The target is a glycosyltransferase family 2 protein from Bacillus inaquosorum, possibly just one domain of it: MKASVIIPAYNSKERLYNSLLSLNQQECDEEFEVIVADNGSEDGTLSMLESFQADFPLIFTRIKENRGIAYGL

The starting binder is an antibody Fv: VH: EVQLVESGAEVKKPGASVKVSCKASGYGSNVQIITWVRQAPGQGLEWMGWIRRRSGDTNYAQRLQGRVTMTTDTSTSTAYMELRSLRSDDTAVYYCARIRYRADERGFKTLDPWGQGTLVTVSS VL: DIQMTQSPSSLSASVGDRVTITCRASQSISKDLNWYQQKPGKAPKLLISAASILDSGVPSRFSGSGSGTDFTLTISSLQPDDFATYYCQQSYSDSFTFGQGTKLEIK

Modelled complex:
Amino acid sequence: MKASVIIPAYNSKERLYNSLLSLNQQECDEEFEVIVADNGSEDGTLSMLESFQADFPLIFTRIKENRGIAYGL
Amino acid sequence: EVQLVESGAEVKKPGASVKVSCKASGYGSNVQIITWVRQAPGQGLEWMGWIRRRSGDTNYAQRLQGRVTMTTDTSTSTAYMELRSLRSDDTAVYYCARIRYRADERGFKTLDPWGQGTLVTVSS
Amino acid sequence: DIQMTQSPSSLSASVGDRVTITCRASQSISKDLNWYQQKPGKAPKLLISAASILDSGVPSRFSGSGSGTDFTLTISSLQPDDFATYYCQQSYSDSFTFGQGTKLEIK
């Protein structure tokens, strides 16, 4: 079974990087992907994402509306 | 930090089978897909296929359909590639590699790291 | 399958030279192209992903460019450590394919 981990992001480069790094270190029995939903960050979040090497499918998308991005998985 | 360690070199006769193992170890050994690539002496790299560790889903190169089987043992973090009905032109170094990803709308895939390679020699 | 054609098959160059290796896909692959370096007796090593993104620890003299069908790997000032064979590889389809390789010899 495949799970999607959705991470909302807005000007949170360091927090996001640490989260992605922690996910690289997970030993997970389930297949998963990570979706970063960016609200128009201007703090280098995009540049960090472009250079980040993930051990899981890593998908970047822009949120067209800022709806508060707390999701349950 | 993740290392892929392959089984030792093998010598086979035509018509036999070979099964190469690839064990993932090290910190952060979250390996979802293992890819197999071979290289005949003095030749380039030939993609053979990949296997998803958990589901066992496979995708094989068309030229190898019917002769190749890829499996995993999740309890030992080991992937296997078996090639049947060996011919002399199957003599090659057999590499395993992990798929890694870069961010984009679809997720770019790369092969990193690679195992050290397993020489399989097929001679009559 | 998507065919990948590298050019040239081999070349010789001197330390300090600018070297360009090209890779052509038989159909558009967007930017889904990787470059690998392989030294004799060693496994390939990832150099560049997504056509232009240097892998960690890769010297800045390496660069990649292109999208669609035409891609280039450039070494701006060749060093002795760059003696190797270079492969492009498309990851656009589920059935990856490699170019035939370019052997770079240093005089």

The site spans the target's Leu23 to Glu33 and Leu49 to Phe60, each running from a helix through a loop into a strand. It mixes acidic side chains with hydrophobic ones such as Phe56, Pro57 and Leu58. Heavy-chain CDR-H3 lies along the second stretch, while CDR-H1 and CDR-H2 meet the first. Residues are numbered sequentially along each chain, not by an antibody scheme. All structures and binding changes here come from prediction, and none is a laboratory measurement. Each step is compared with the parent sequence, the best design up to that point.

The first step combines heavy-chain Tyr27Gln/Arg102Lys with light-chain Asp55Asn. Tyr27 rests on the target's Gln25, Arg102 hydrogen-bonds to the target's Ser51 backbone and lies against its Gln53, and light-chain Asp55 hydrogen-bonds to that same glutamine. Predicted affinity is about unchanged, and the parent sequence stays. Lys102 keeps the packing and positive charge, while the other new residues only graze the target. The lost contacts seem dispensable here.

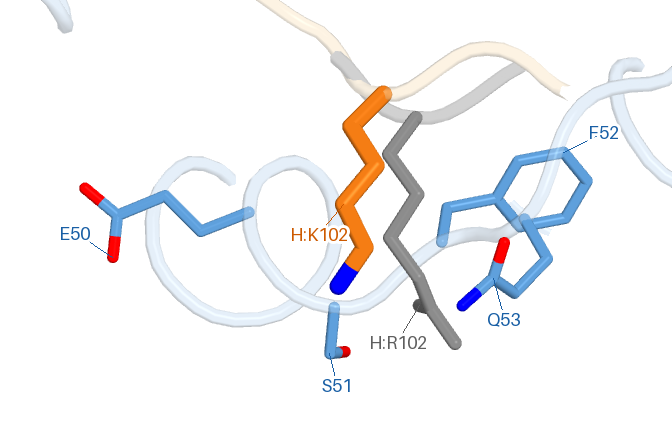
Heavy-chain Arg102Lys near target Glu50 to Gln53, with the old side chain gray, the new one orange and target residues blue. Dashes in these pictures mark polar contacts in a single prediction; the text counts only contacts that most of the models share.

Next comes heavy-chain Asn30Ser/Gln32Arg. Asn30 only brushes the target, and Gln32 hydrogen-bonds to the backbone of target Phe32. The calculation favors the pair, and both enter the parent sequence. Ser30 remains peripheral, but Arg32 packs against Phe32 and bonds to the target backbone at Leu23, Asn24, Gln26 and Asp55. Arginine's long reach and multiple donors let it link both stretches of the site, which probably explains the gain.

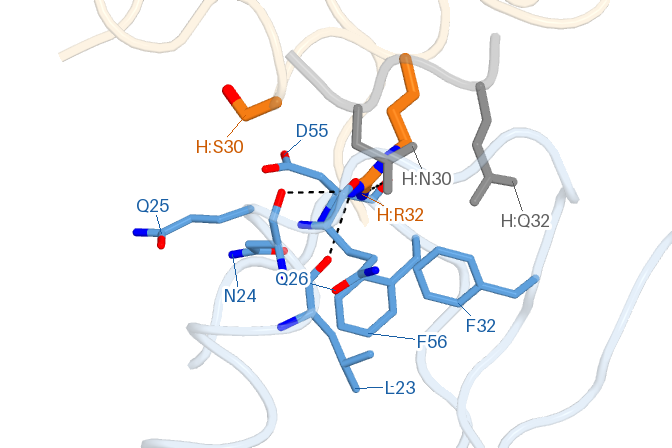
Heavy-chain Gln32Arg/Asn30Ser with target Leu23 to Gln26, Phe32 and Asp55.

Heavy-chain Asp104Gly/Glu105Ser alters CDR-H3, where Asp104 makes a backbone-to-backbone hydrogen bond with target Phe60 and Glu105 skims Ile59 and Phe60. The modelled interaction gets much stronger, and both substitutions are kept. Gly104 now pairs with the target backbone at Leu58 as well as Phe60, while Ser105 makes little contact. Glycine's flexibility may help the loop fit the strand, and shedding negative charge may suit this acidic target.

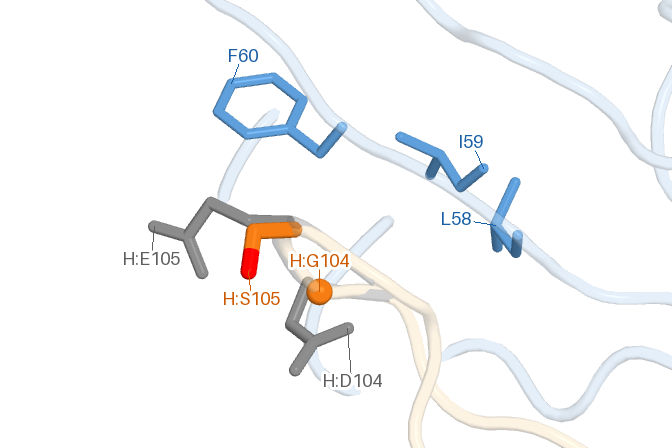
Heavy-chain Asp104Gly/Glu105Ser beside target Leu58, Ile59 and Phe60.

In heavy-chain Ser29Val/Arg54Gln, the serine lies at the fringe of the site and the arginine forms salt bridges with target Glu27 and Asp29. The calculation shows no clear preference, so neither is adopted. Val29 stays marginal, and Gln54 hydrogen-bonds to and packs against Asp29. A neutral polar contact can apparently stand in for these salt bridges.

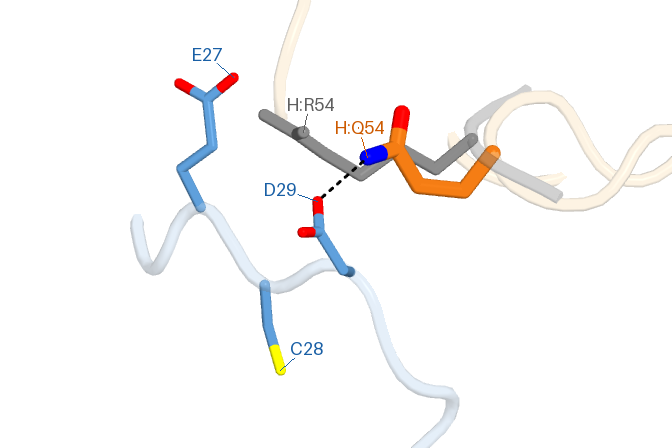
Heavy-chain Arg54Gln next to target Glu27, Cys28 and Asp29.

Heavy-chain Ser30Asn/Tyr101Trp restores the original residue at lightly engaged position 30 and enlarges Tyr101, which covers target Ala54 to Pro57 and pairs backbones with Ala54. Predicted affinity holds level, leaving the parent sequence in place. Trp101 reproduces the tyrosine's contacts, and Asn30 bonds to the target backbone at Asn24 and Gln26, while heavy-chain Arg102 loses its bond to Ser51. Either ring seems to fit, and the result points to Arg32 as the source of the earlier CDR-H1 gain.

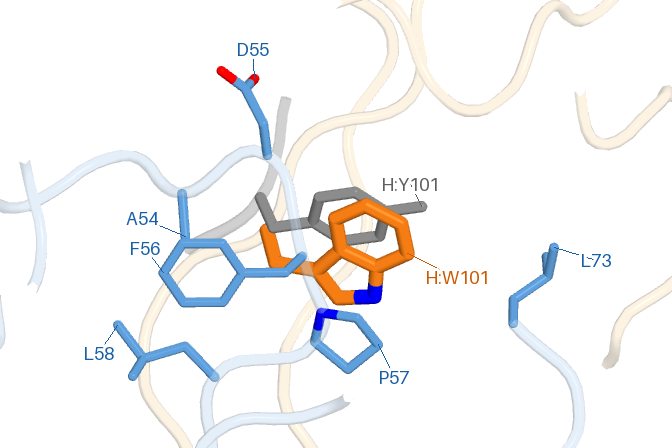
Heavy-chain Tyr101Trp with target Ala54 to Leu58.

The following step is heavy-chain Ser29Leu/Arg102Gln. Ser29 has only glancing contacts, whereas Arg102 bonds to the backbone of target Glu50 and Ser51 and leans on Gln53. Predicted affinity falls sharply, and the pair is dropped. Leu29 packs against target Glu27, and Gln102 retains only the Glu50 bond. Carbonyls at the end of a helix welcome a positive charge, which lysine preserved and glutamine lacks. That is a plausible cause, though Leu29 may contribute.

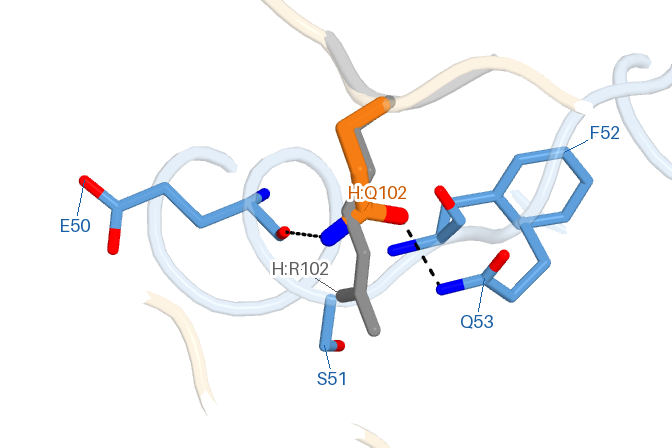
Heavy-chain Arg102Gln beside target Glu50 to Gln53.

Heavy-chain Arg100Leu/Tyr101Glu replaces the tyrosine over target Ala54 to Pro57 together with Arg100, which salt-bridges target Asp55 and both packs against Gln53 and bonds to its backbone. The calculation strongly disfavors this, and the parent sequence stands. No reliable pose emerges, so new contacts cannot be read. Chemically, leucine cannot make a salt bridge, and glutamate swaps a ring for a negative charge near Asp55.

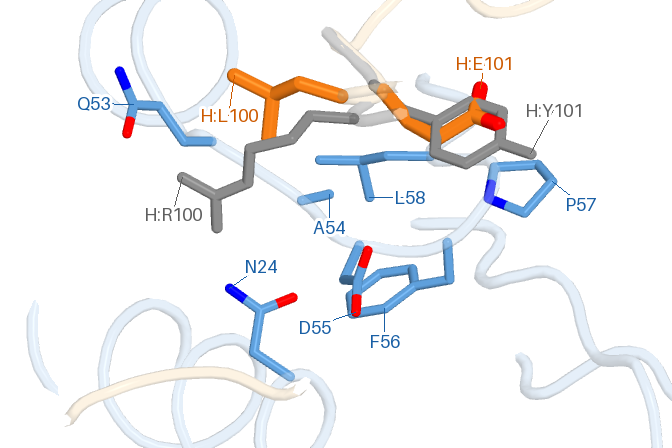
Heavy-chain Arg100Leu/Tyr101Glu with target Asn24 and Gln53 to Leu58.

Heavy-chain Gly107Thr/Asp112His arrives with light-chain Asp55Gln. Gly107 grazes target Leu58 and Ile59, Asp112 has no lasting contact, and light-chain Asp55 hydrogen-bonds to target Gln53. Predicted affinity rises, and all three are carried forward. Gln55 keeps that bond, His112 brushes Gln53, and Thr107 makes no stable contact. Heavy-chain Arg106 now salt-bridges target Glu33 and packs on Pro57 and Ile59, although heavy-chain Arg53 loses a salt bridge to Glu27 and Gly104 its bond to Phe60. The benefit may be indirect, through a reshaped loop and less negative charge.

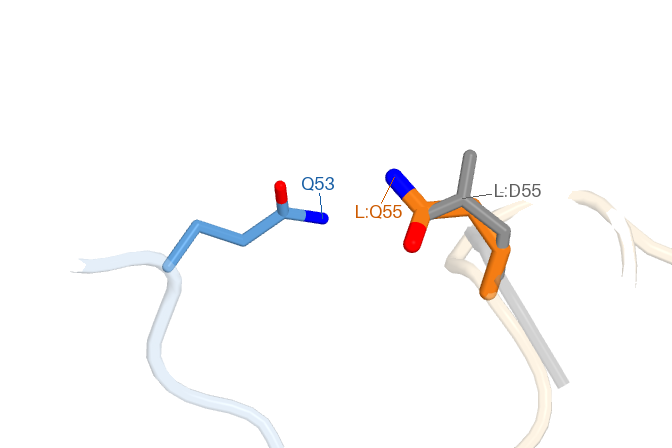
Light-chain Asp55Gln beside target Gln53.

Heavy-chain Arg54Glu/Arg98Lys changes two salt-bridging residues, the first paired with target Glu27 and Asp29, the second with target Asp55. The modelled interaction gets weaker, so both arginines remain. Lys98 preserves its bridge, although heavy-chain Arg100 stops packing on Gln53. Glu54 sits against target Asp29, Glu30 and Glu31. Since neutral glutamine was tolerated there, repulsion between like charges is the likelier cause.

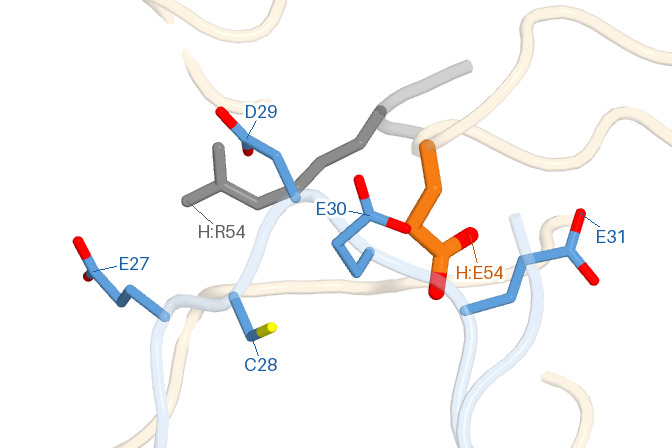
Heavy-chain Arg54Glu with target Glu27 to Glu31.

With heavy-chain Tyr101Trp/Arg102Phe, the ring over target Ala54 to Pro57 grows again, and an aromatic replaces the arginine bonded to the Glu50 and Ser51 backbone. Predicted affinity drops steeply, and the parent sequence is retained. Trp101 keeps the usual contacts, while Phe102 merely rests on target Gln53. Tryptophan was tolerated earlier, so suspicion falls on phenylalanine, which offers the helix end neither charge nor side-chain hydrogen bonds.

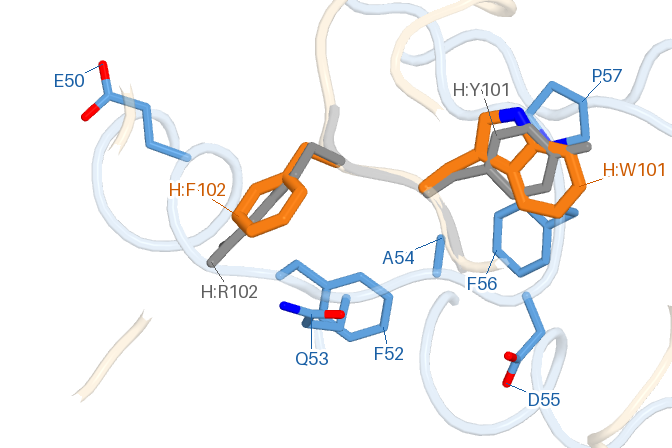
Heavy-chain Tyr101Trp/Arg102Phe with target Glu50 and Phe52 to Pro57.

Heavy-chain Arg52Thr/Arg100Asn removes the arginines that salt-bridge target Glu31 and Asp55, respectively. The modelled interaction becomes far weaker, and neither substitution is kept. Thr52 loses touch with the target. Asn100 still lies against Gln53 and bonds to the Ala54 backbone, but cannot replace the ion pair. Neighbouring contacts also rearrange. Both lost bridges may matter, and this step cannot separate them.

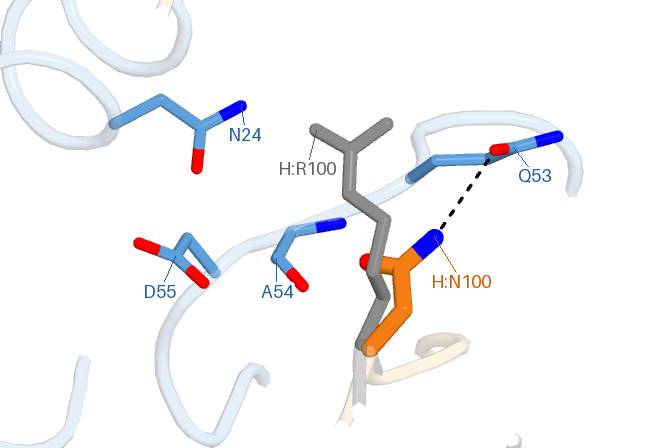
Heavy-chain Arg100Asn with target Asn24 and Gln53 to Asp55.

Heavy-chain Ser55Thr and light-chain Ile53Leu are conservative substitutions at residues that skim target Glu31 and Glu50, respectively. Predicted affinity scarcely moves, and the parent sequence continues unchanged. Thr55 brushes target Asp29 and Leu53 still grazes Glu50, so similar residues seem interchangeable at these edges. Heavy-chain Arg102 again loses its Ser51 bond without evident cost.

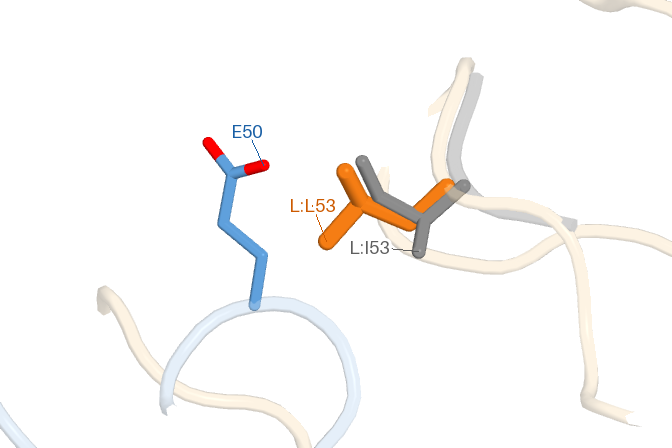
Light-chain Ile53Leu near target Glu50.

Heavy-chain Arg54Gln/Arg100Pro revisits the arginine facing target Glu27 and Asp29 and the one holding Gln53 and Asp55. The pair is heavily disfavored by the calculation and is set aside. The predicted pose is too uncertain to interpret. Gln54 was tolerated in an earlier parent sequence, which implicates Pro100. Proline lacks both the charge and the hydrogen-bond donors of arginine, and it may distort the loop.

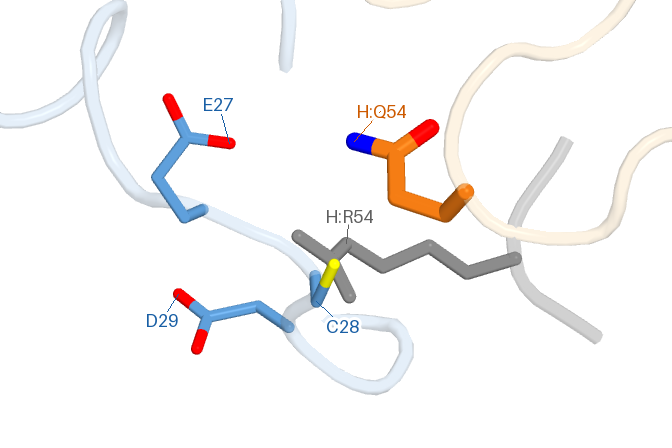
Heavy-chain Arg54Gln with target Glu27, Cys28 and Asp29.

In heavy-chain Ser29Val/Asp57Thr, Ser29 by now rests on target Glu27, and Asp57 sits close to the similarly charged target Glu31. The modelled interaction is about as strong as before, so the parent sequence stays. Val29 keeps the packing, and Thr57 has no persistent contact. Removing the like-charge pairing brings no clear gain, suggesting that this repulsion is mild.

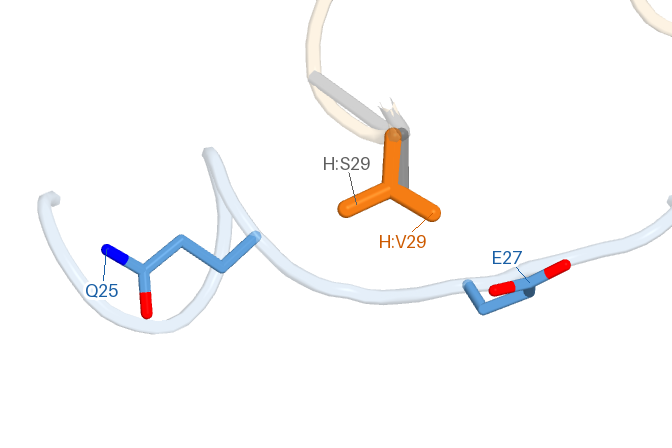
Heavy-chain Ser29Val near target Gln25 and Glu27.

Heavy-chain Arg32Leu/Ser55Gln changes the arginine bonded to the target backbone at Leu23, Asn24, Gln26 and Asp55, plus the serine near target Glu31. Predicted affinity falls a long way, and both are discarded. Gln55 finds the backbone of target Asp29, but Leu32 no longer engages the target. The pose shifts, and heavy-chain Arg106 loses Glu33 and Pro57. Arg32 probably helps fix the binder's orientation through hydrogen bonds that leucine cannot make.

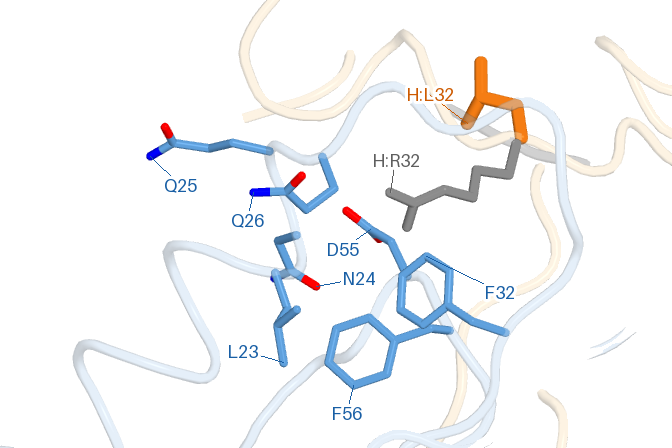
Heavy-chain Arg32Leu with target Leu23 to Gln26, Phe32 and Asp55.

Heavy-chain Asp57Leu/Ser105Leu is combined with light-chain Ile53Val. Asp57 lies near target Glu31, Ser105 grazes Leu58, and Ile53 grazes Glu50. The modelled interaction weakens greatly, and the parent sequence is kept. The new residues make slight contact at most. Heavy-chain Gly104 trades its bond to target Leu58 for one to Phe60, and Arg106 loses its Glu33 bridge. Leu105 may displace the loop, but the contacts do not single out a cause.

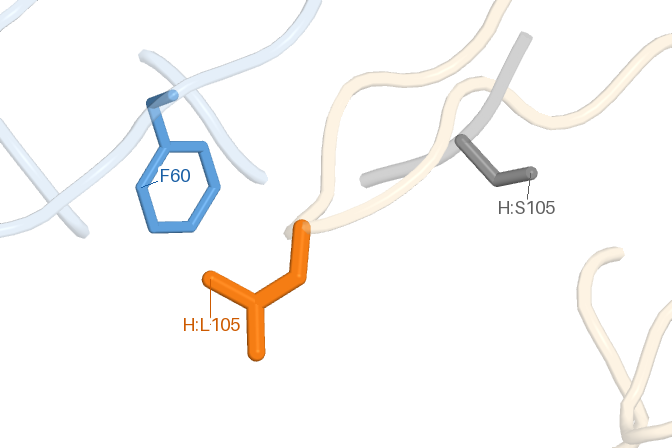
Heavy-chain Ser105Leu near target Phe60, with the old binder laid onto the new pose.

The best design overall carries heavy-chain Asn30Ser/Gln32Arg/Asp104Gly/Glu105Ser/Gly107Thr/Asp112His and light-chain Asp55Gln. The calculation favors it far above the starting antibody and models its interface with confidence.

Its sequence is: VH: EVQLVESGAEVKKPGASVKVSCKASGYGSSVRIITWVRQAPGQGLEWMGWIRRRSGDTNYAQRLQGRVTMTTDTSTSTAYMELRSLRSDDTAVYYCARIRYRAGSRTFKTLHPWGQGTLVTVSS VL: DIQMTQSPSSLSASVGDRVTITCRASQSISKDLNWYQQKPGKAPKLLISAASILQSGVPSRFSGSGSGTDFTLTISSLQPDDFATYYCQQSYSDSFTFGQGTKLEIK

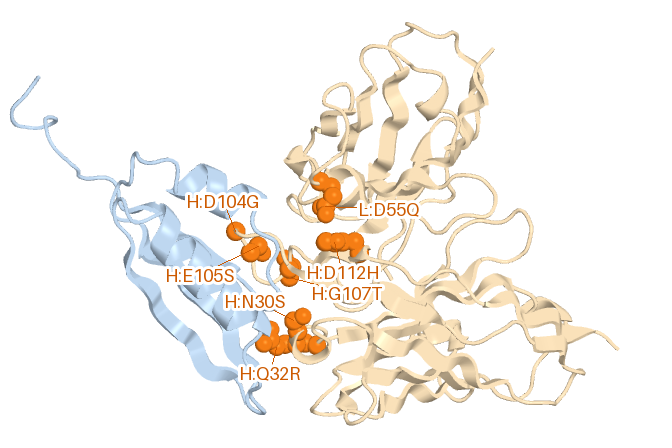
The whole final complex, with the target pale blue, the binder pale orange and side chains that differ from the start as orange spheres.

For this target, the predictions favor positive, hydrogen-bonding side chains directed at its acids and exposed backbone. On the heavy chain, that means arginine at 32 to link the two stretches, arginine at 100 for target Gln53 and Asp55, and a positive residue at 102 for the helix end at Glu50 and Ser51. Heavy-chain Arg52, Arg98 and Arg106 add salt bridges to target Glu31, Asp55 and Glu33, though their separate worth is untested.

Between these charges, the predictions favor tyrosine or tryptophan at heavy-chain 101 over target Ala54 to Pro57, and the small Ala103, Gly104 and Ser105 near Leu58. Heavy-chain 54 accepts arginine or glutamine, and edge positions such as heavy-chain 30 and light-chain 53 tolerate some conservative changes.

The calculations argue against leucine at heavy-chain 32, uncharged residues at 100 or 102, an acid at 54 or 101 and, less certainly, hydrophobic bulk at 105. Because every step changes several residues together, these preferences remain inferences, firmest where different substitutions at one position agree.